The target was a DUF4975 domain-containing protein from Eisenbergiella, and the sequence used may represent only one of its domains. The site lay along strands near the two ends of this chain, which a 71-residue minibinder met mainly with its first strand and a helix. All structures and binding effects described here were predicted by computation, not measured in a laboratory.

Target sequence: MLLMQQLPERCLINVQMKVQGAQQAGVILHADEDMKEGYYLYVEPERKRLVYRSWLRMSEGGGKTFPYDVEMETPIRDTGDGSYHMEIVTEGSIGVVYVNDEAALSFRMYDFKDRRLSLFSFGKTVFESVSMSVMERYPENKEEIRCE

Starting binder, the first running best: NKGREYYLYINIIFVINEDGSIDVLYLEVDFRLLDDDDDEELEEELEEMAEEIKEDILEQAEESKRRARRR

Predicted complex (target, then binder):
């Protein structure tokens, strides 16, 4: 995985990727350095799905666990060349992810915050473009300077 | 610092290989102030942040290659 900048309170993330054999490819929101905690958003091209998983919903040890079940999923269609565009919008603990303008998931991030964006794949993936936009910050005591 | 609007733009092209090694093919980090204000202090802070982001990404890529070779 590749760790990037800490996620701001509000952000827009765009990932253009070409999956070249990877079973899973995508992002982790609020990742730790060991890939143990965070909110996973990824495509599985062979299964033609977009997946959301929350590490917080995994039981430790022998209890009920989400490693066997995804928390949310939605079908996606493959373009045949492994190309996926993932767009993620977050505000605080609320997020939405879109893939190829056809699939969307809404998710929540209640347990981890103030951590980094990470990009990952299980197998070969080309990340052709990754951008993160920092959205509005607190104004410097000048409310009339605010846009809207 | 606080209350100033800016966009952070990271444009990266990289590959995660099957062995987990990372090849960075292109890396650009830019900031854009939304205001027309001439704030040299903020621009210096943003430039320092951009360099730290670049160095961190490149360092991770090199470490990924060292880890892949030691397996």
């Amino acid at each position: 995985m590749l760790l990037m900048q800490q996620l701001p309170e509000r952000c827009l993330i765009n990932v253009q990727m070409k999956v070249q054999g990877a079973q899973q490819a995508g992002v982790i929101l609020h990742a730790d350095e060991d890939m143990k905690e965070g909110y996973y958003l990824y495509v599985e091209p062979e299964r033609k799905r977009l997946v959301y998983r929350s590490w917080l919903r995994m039981s430790e040890g022998g209890g009920k666990t989400f490693p066997y079940d995804v928390e949310m999923e939605t079908p996606i269609r493959d373009t045949g060349d492994g190309s996926y565009h993932m767009e993620i919008v977050t505000e605080g603990s609320i997020g939405v992810v879109y893939v190829n303008d056809e699939a969307a998931l809404s998710f929540r991030m209640y347990d981890f915050k103030d951590r980094r964006l990470s990009l990952f794949s299980f197998g070969k993936t080309v990340f052709e473009s990754v951008s993160m936009s920092v959205m509005e910050r607190y104004p410097e005591n000048k409310e009339e300077i605010r846009c809207e | 610092n606080k209350g100033r609007e800016y966009y952070l733009y990271i444009n990266i092209i990289f590959v995660i290989n099957e062995d987990g090694s990372i090849d960075v093919l292109y890396l650009e980090v830019d900031f854009r102030l939304l205001d027309d204000d001439d704030d040299e202090e903020l621009e210096e802070e943003l430039e320092e942040m951009a360099e730290e982001i670049k160095e961190d990404i490149l360092e991770q890529a090199e470490e990924s290659k060292r880890r892949a070779r030691r397996r």

The first mutant put histidine in place of Tyr7, lysine in place of Leu8 and glutamate in place of Ile57; as throughout, the mutated residues were the binder's. Both strand residues had touched target Val134, Leu8 had also met target Gln5, and the helix residue Ile57 had rested on target Leu2. The prediction: a far worse binder. No reliable bound arrangement emerged, perhaps because charges had replaced nonpolar contacts.

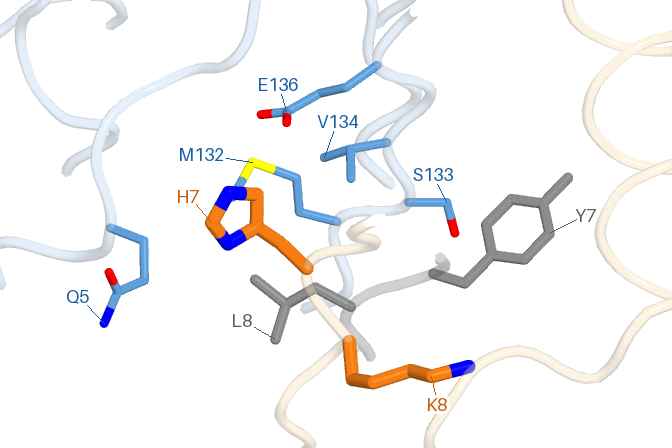
Lysine in place of Leu8 and histidine in place of Tyr7 near target Gln5, Ser133 and Val134, with old side chains gray, new ones orange and target residues blue. In every panel, a dashed line is a polar contact in that particular model; a bond that most other predictions lack is treated as absent in the text.

The next mutant had serine in place of Lys2, histidine in place of Leu8, threonine in place of Ile12 and aspartate in place of Phe14. On the target, Lys2 had grazed Glu140, Leu8 had touched Gln5 and Val134, Ile12 had met Val130, and Phe14 had lain against Leu2, Leu119 and Phe127. After these mutations, the binder was predicted to hold on far more loosely than the running best. Its placement was uncertain. Burying aspartate among hydrophobic residues would be costly, although that mutation was not tested alone.

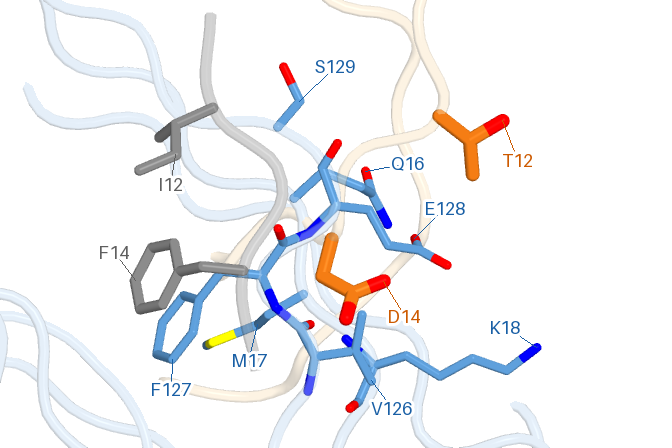
Aspartate in place of Phe14 and threonine in place of Ile12, laid onto the earlier pose near target Val126, Phe127, Glu128 and Ser129.

The binder was then modified with tyrosine in place of Ile57, which had touched target Leu2, and its predicted affinity rose. Tyr57 packed against target Met4 and hydrogen-bonded to both backbone and side chain of target Gln5. A long aromatic side chain with a polar tip apparently suited this partly nonpolar, partly polar spot. The mutant became the running best.

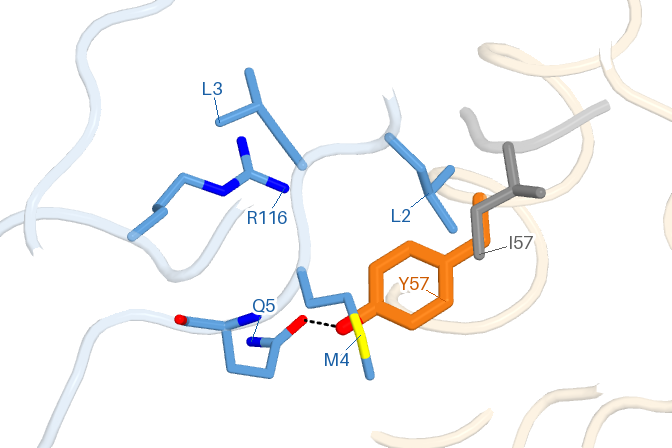
Tyrosine in place of Ile57, with target Leu2, Met4 and Gln5.

Tyrosine in place of Ile16, aspartate in place of Ile22 and threonine in place of Tyr57 came next. Ile16 had touched target Phe120 and Phe127, Ile22 target Leu2, and Tyr57 target Met4 and Gln5. The change greatly decreased predicted affinity. Tyr16 gained contacts, but Asp22 made no lasting ones, Thr57 lacked the bonds to target Gln5, and backbone pairing with target Glu136 and Tyr138 disappeared. These losses probably outweighed the added packing.

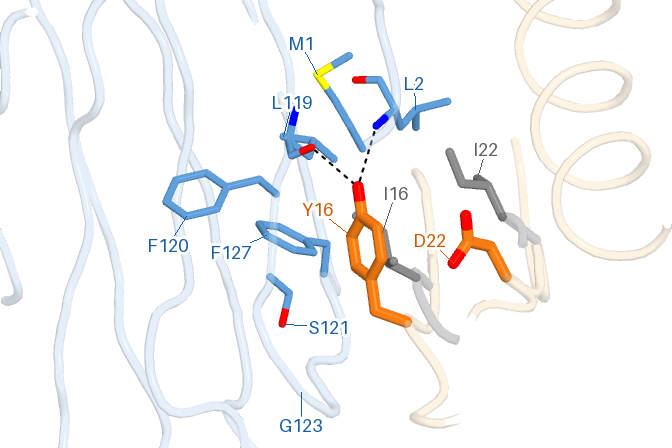
Tyrosine in place of Ile16 and aspartate in place of Ile22, with target Leu2, Leu119, Phe120 and Phe127.

Aspartate in place of Glu45 shortened a helix side chain that had hydrogen-bonded to target Tyr138 and formed a salt bridge with target Lys142. The prediction: essentially no change in binding. Asp45 kept neither interaction, suggesting that they had contributed little.

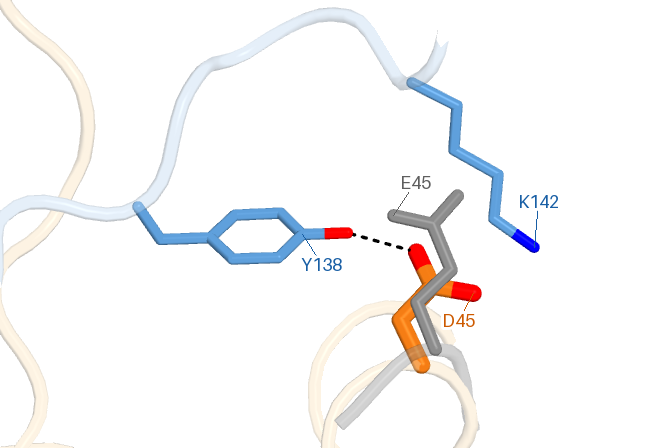
Aspartate in place of Glu45, with target Tyr138 and Lys142.

Another mutant combined lysine in place of Glu5, methionine in place of Tyr9, proline in place of Ile13 and valine in place of Ile22. The old residues had contacted target Arg137 (by a salt bridge), Ser131, Glu128 and Leu2, respectively. Afterward, the binder was expected to hold on about as tightly as the running best. The salt bridge vanished, Met9 met target Ser133, Val22 only brushed target Met1, and Pro13 stayed against target Glu128. Proline often disrupts strands, but position 13 had not been pairing with the target's backbone.

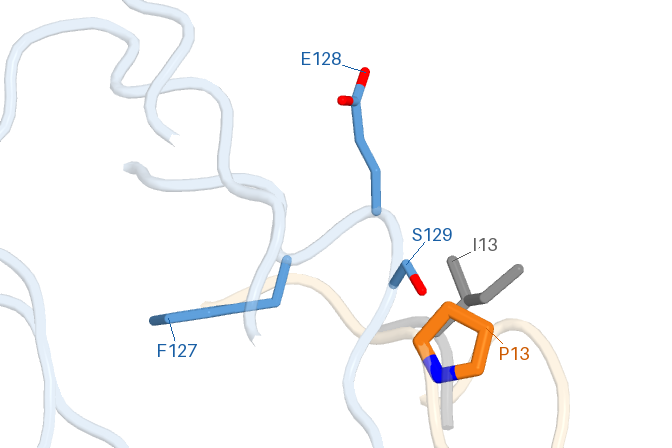
Proline in place of Ile13, with target Phe127, Glu128 and Ser129.

Alanine in place of Glu5, phenylalanine in place of Tyr9 and glycine in place of Asn17 altered residues that had, respectively, paired with target Arg137, touched target Ser131 and skimmed target Gly123 and Lys124. Predicted affinity held steady. Phe9 kept its contact, while Ala5 and Gly17 hardly reached the target, so neither the salt bridge nor the hydroxyl of Tyr9 seemed essential.

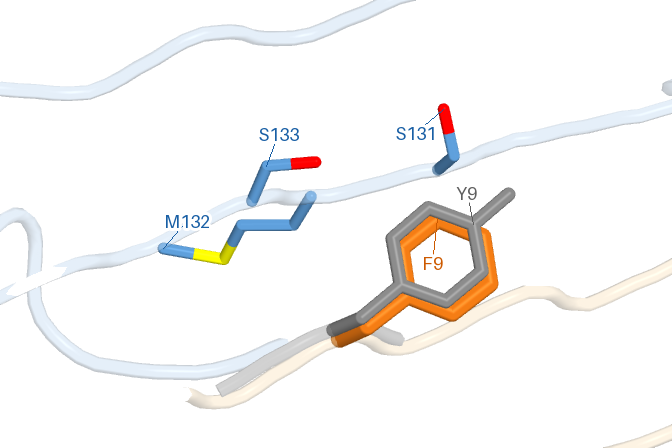
Phenylalanine in place of Tyr9, with target Ser131, Met132 and Ser133.

Alanine in place of Ile16 trimmed a side chain that had packed against target Phe120 and Phe127. This change did not appreciably alter predicted affinity. Ala16 lost the first contact but retained the second, along with its backbone hydrogen bond to target Thr125, which may have mattered more than bulk.

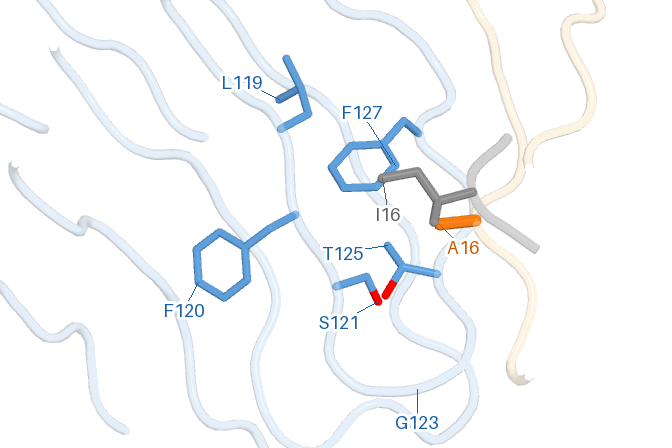
Alanine in place of Ile16, with target Phe120, Thr125 and Phe127.

The following mutant carried arginine in place of Tyr9, tyrosine in place of Phe14 and phenylalanine in place of Tyr57. On the target, Tyr9 had touched Ser131, Phe14 the Leu2, Leu119 and Phe127 cluster, and Tyr57 Met4 and Gln5. The prediction: a much worse binder. No dependable complex was obtained. Adding a hydroxyl in a nonpolar patch and removing one suited to bonding with target Gln5 were both plausible causes, and neither could be separated from the arginine.

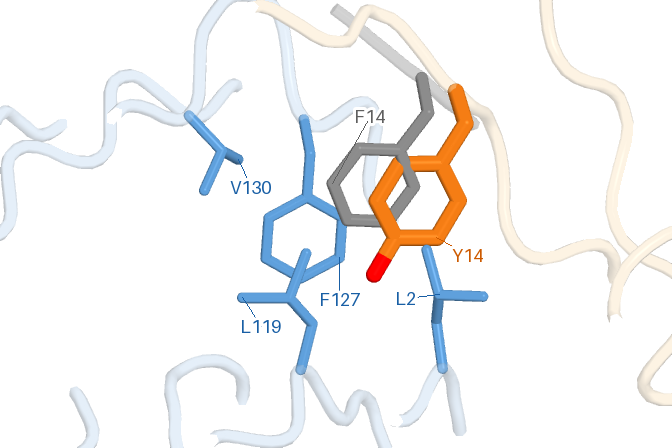
Tyrosine in place of Phe14, with target Leu2, Leu119, Phe127 and Val130.

With isoleucine in place of Leu34, a loop residue resting on target Met135, the modelled binder held on about as tightly as the running best. Ile34 preserved the contact, as might be expected of an equally large hydrophobic side chain.

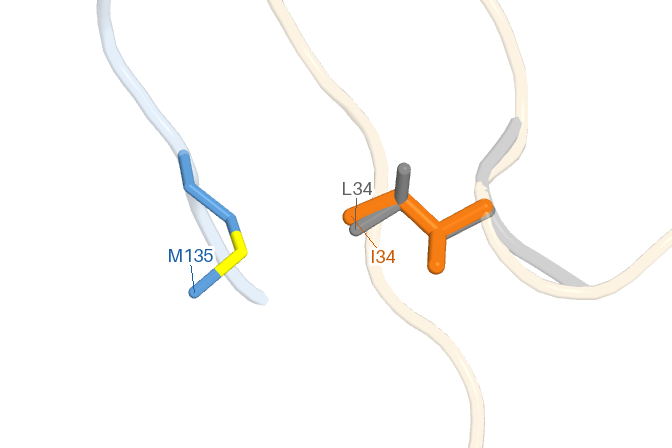
Isoleucine in place of Leu34, with target Met135.

Lysine in place of Glu5 was then tried alone, reversing the charge of the residue paired with target Arg137. Computed affinity held steady. Lys5 lay against the arginine despite their like charges, implying that charge mattered little here.

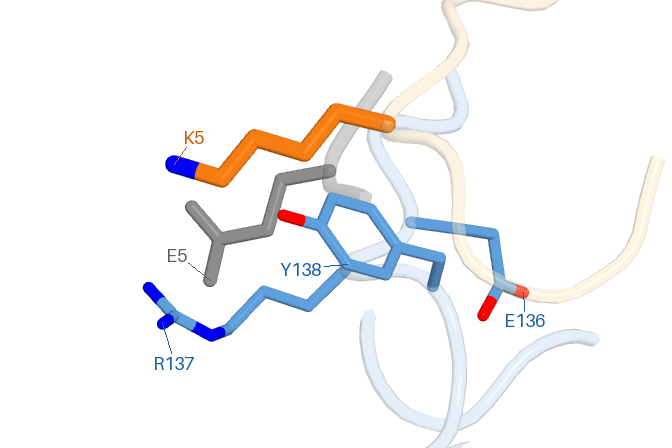
Lysine in place of Glu5, with target Glu136, Arg137 and Tyr138.

One mutant placed leucine at each of Tyr7, Ile12 and Phe14, with arginine in place of Ile13. On the target, Tyr7 had hydrogen-bonded to Ser133, Ile12 had touched Met4 and Val130, Ile13 had met Glu128, and Phe14 had lain against Leu2, Leu119 and Phe127. The change increased predicted affinity. Leu14 retained its predecessor's partners, Leu12 still touched target Met4, and Leu7 made only glancing contact. Arg13 packed against target Glu128, where opposite charges may have helped, although no salt bridge appeared. No single mutation could be credited, and all were carried into the new running best.

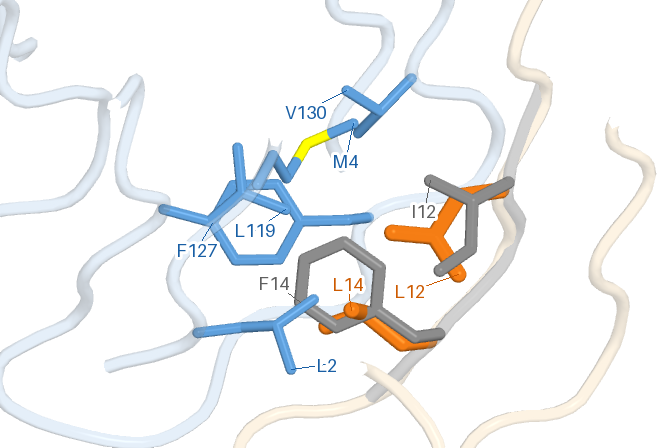
Leucine in place of both Phe14 and Ile12, with target Leu2, Met4, Leu119, Phe127 and Val130.

Next came serine in place of Asn11, leucine in place of Arg13, valine in place of Ile16 and threonine in place of Glu45. On the target, Asn11 had hydrogen-bonded to Ser129, Arg13 had touched Glu128, Ile16 had met Phe120, Ser121 and Phe127, and Glu45 had grazed Tyr138. The prediction: a worse binder. The bond to target Ser129, the positive charge beside target Glu128 and the packing on target Phe120 all disappeared. Since alanine at 16 and aspartate at 45 had been tolerated, positions 11 and 13 were the likelier causes.

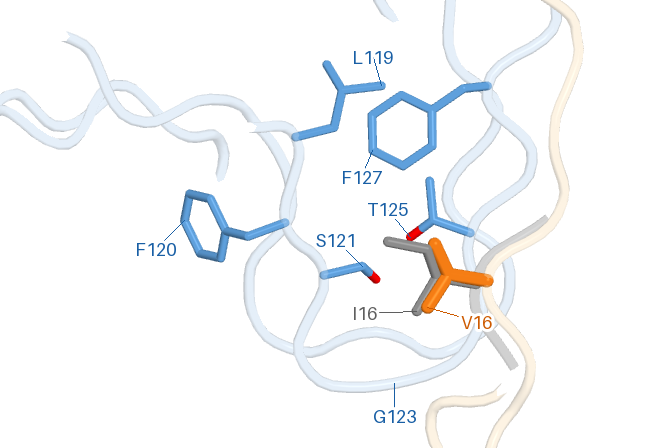
Valine in place of Ile16, with target Phe120, Ser121 and Phe127.

With isoleucine in place of Val15, which had packed on target Val126, the binder was predicted to grip about as tightly as the running best. Ile15 met the same partner, and its extra carbon apparently added little.

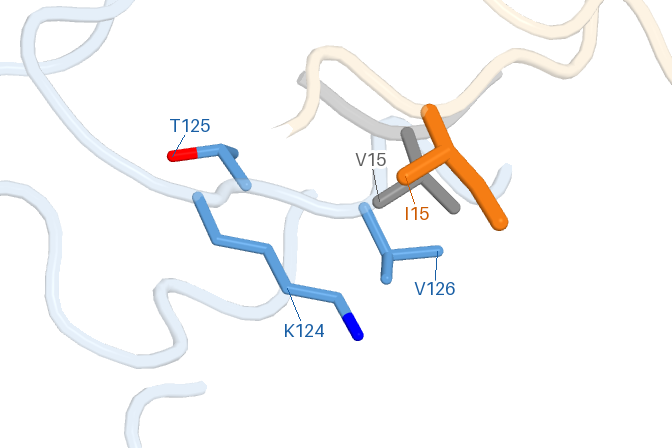
Isoleucine in place of Val15, with target Lys124, Thr125 and Val126.

The binder was also modified with isoleucine in place of Glu45, by then only brushing target Tyr138, and its expected affinity stayed level. Ile45 merely skimmed target Tyr138 and Lys142, consistent with a peripheral position.

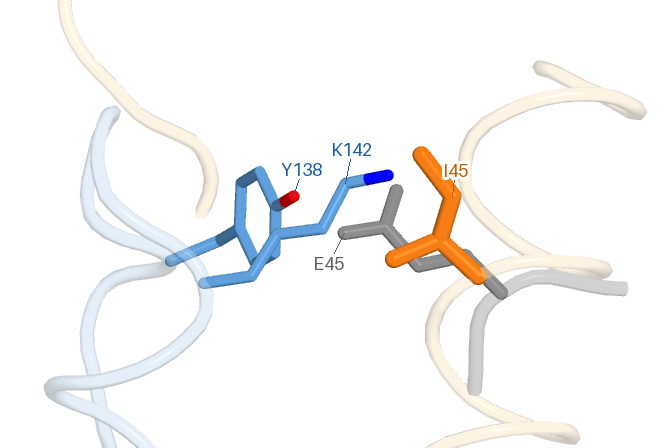
Isoleucine in place of Glu45, with target Tyr138 and Lys142.

Glutamine in place of Arg4 changed a loop residue whose backbone had hydrogen-bonded to that of target Tyr138. The mutation left predicted affinity essentially unaltered. Gln4 kept the bond, which presumably needed no particular side chain.

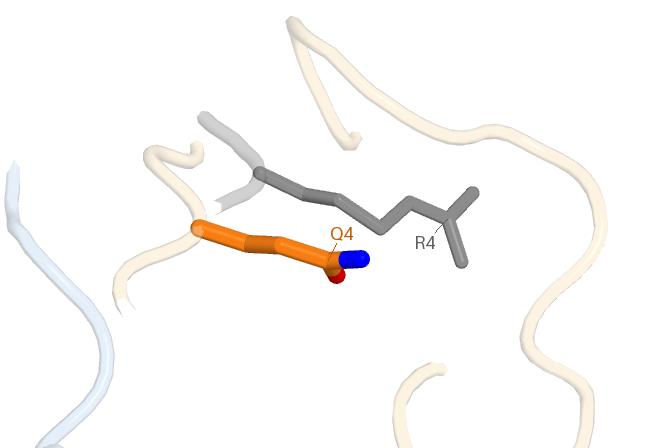
Glutamine in place of Arg4, with no target residue close enough to be drawn.

A further mutant had leucine in place of Glu5, glutamine in place of Tyr9 and isoleucine in place of Leu12. The old side chains had touched target Arg137, Ser131 and Met4, respectively. The prediction: a better binder. Leu5 packed against target Met135 and Arg137, the restored Ile12 lay on target Val130, and Gln9 scarcely reached the target. The added nonpolar contact at position 5 and isoleucine's preference for strands may both have helped, even though Asn11 lost its bond to target Ser129. This mutant became the running best.

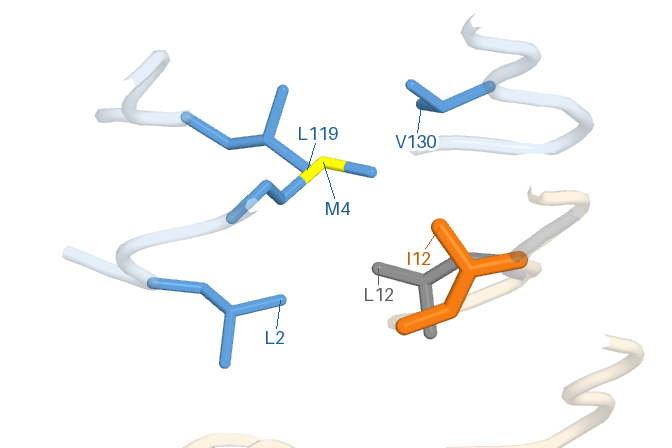
Isoleucine in place of Leu12, with target Leu2, Met4, Leu119 and Val130.

After aspartate was put in place of Tyr26, a second-strand residue without lasting target contact, the binder was expected to hold on about as tightly as the running best. Asp26 likewise stayed off the interface, which probably explained the tolerance.

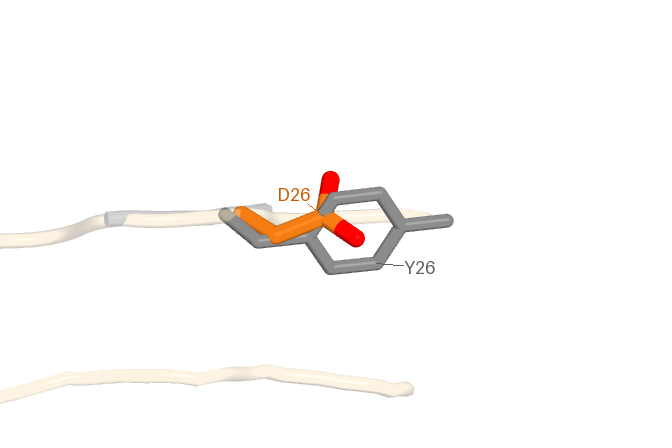
Aspartate in place of Tyr26, with no target residue close enough to be drawn.

Valine in place of Leu42 modified a helix residue that had no persistent partner on the target, and predicted affinity held steady. Val42 found no partner either, so there was apparently little to gain or lose.

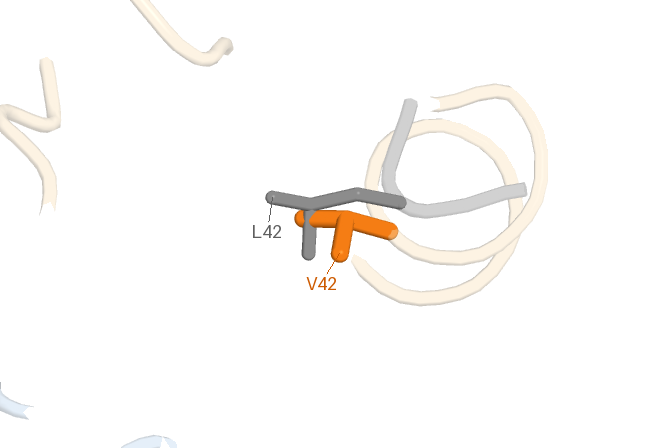
Valine in place of Leu42, with no target residue close enough to be drawn.

The best design overall differed from the start by Leu5, Leu7, Gln9, Arg13, Leu14 and Tyr57. Its interface was modelled with confidence, and it was predicted to bind far better than the starting binder.

Final binder: NKGRLYLLQINIRLVINEDGSIDVLYLEVDFRLLDDDDDEELEEELEEMAEEIKEDYLEQAEESKRRARRR

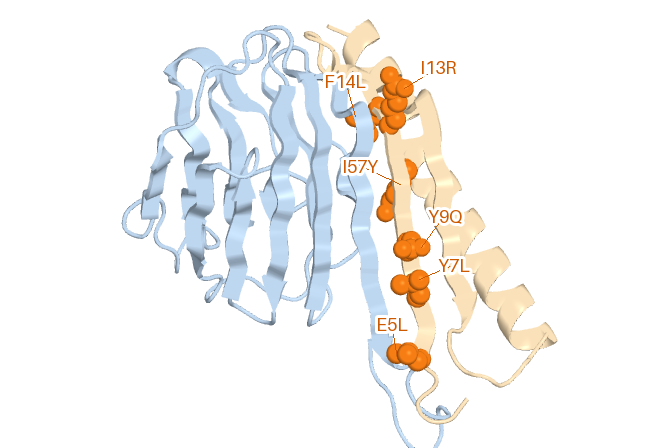
The whole final complex, with the target pale blue, the binder pale orange and side chains that differ from the start as orange spheres.

The predictions favored a binder that paired its strand with the target's backbone from Thr125 to Tyr138, using binder positions 4, 6, 8, 10, 12, 14 and 16. They favored nonpolar side chains along this strand: leucine at 8, isoleucine at 10 against target Met4 and Gln5, isoleucine or leucine at 12, and leucine or phenylalanine at 14 against target Leu119 and Phe127. Position 16 tolerated a side chain as small as alanine. The clearest single preference was for tyrosine at helix position 57, packing on target Met4 and hydrogen-bonding to target Gln5. Leucine at 5 and arginine at 13 were supported only in combination with other mutations.

The predictions disfavored polar or charged residues at binder positions 8, 12, 14 and 22, and replacing Tyr57, although each warning came from mutants with several changes. Salt bridges from binder positions 5 and 45 to target Arg137 and Lys142 appeared dispensable.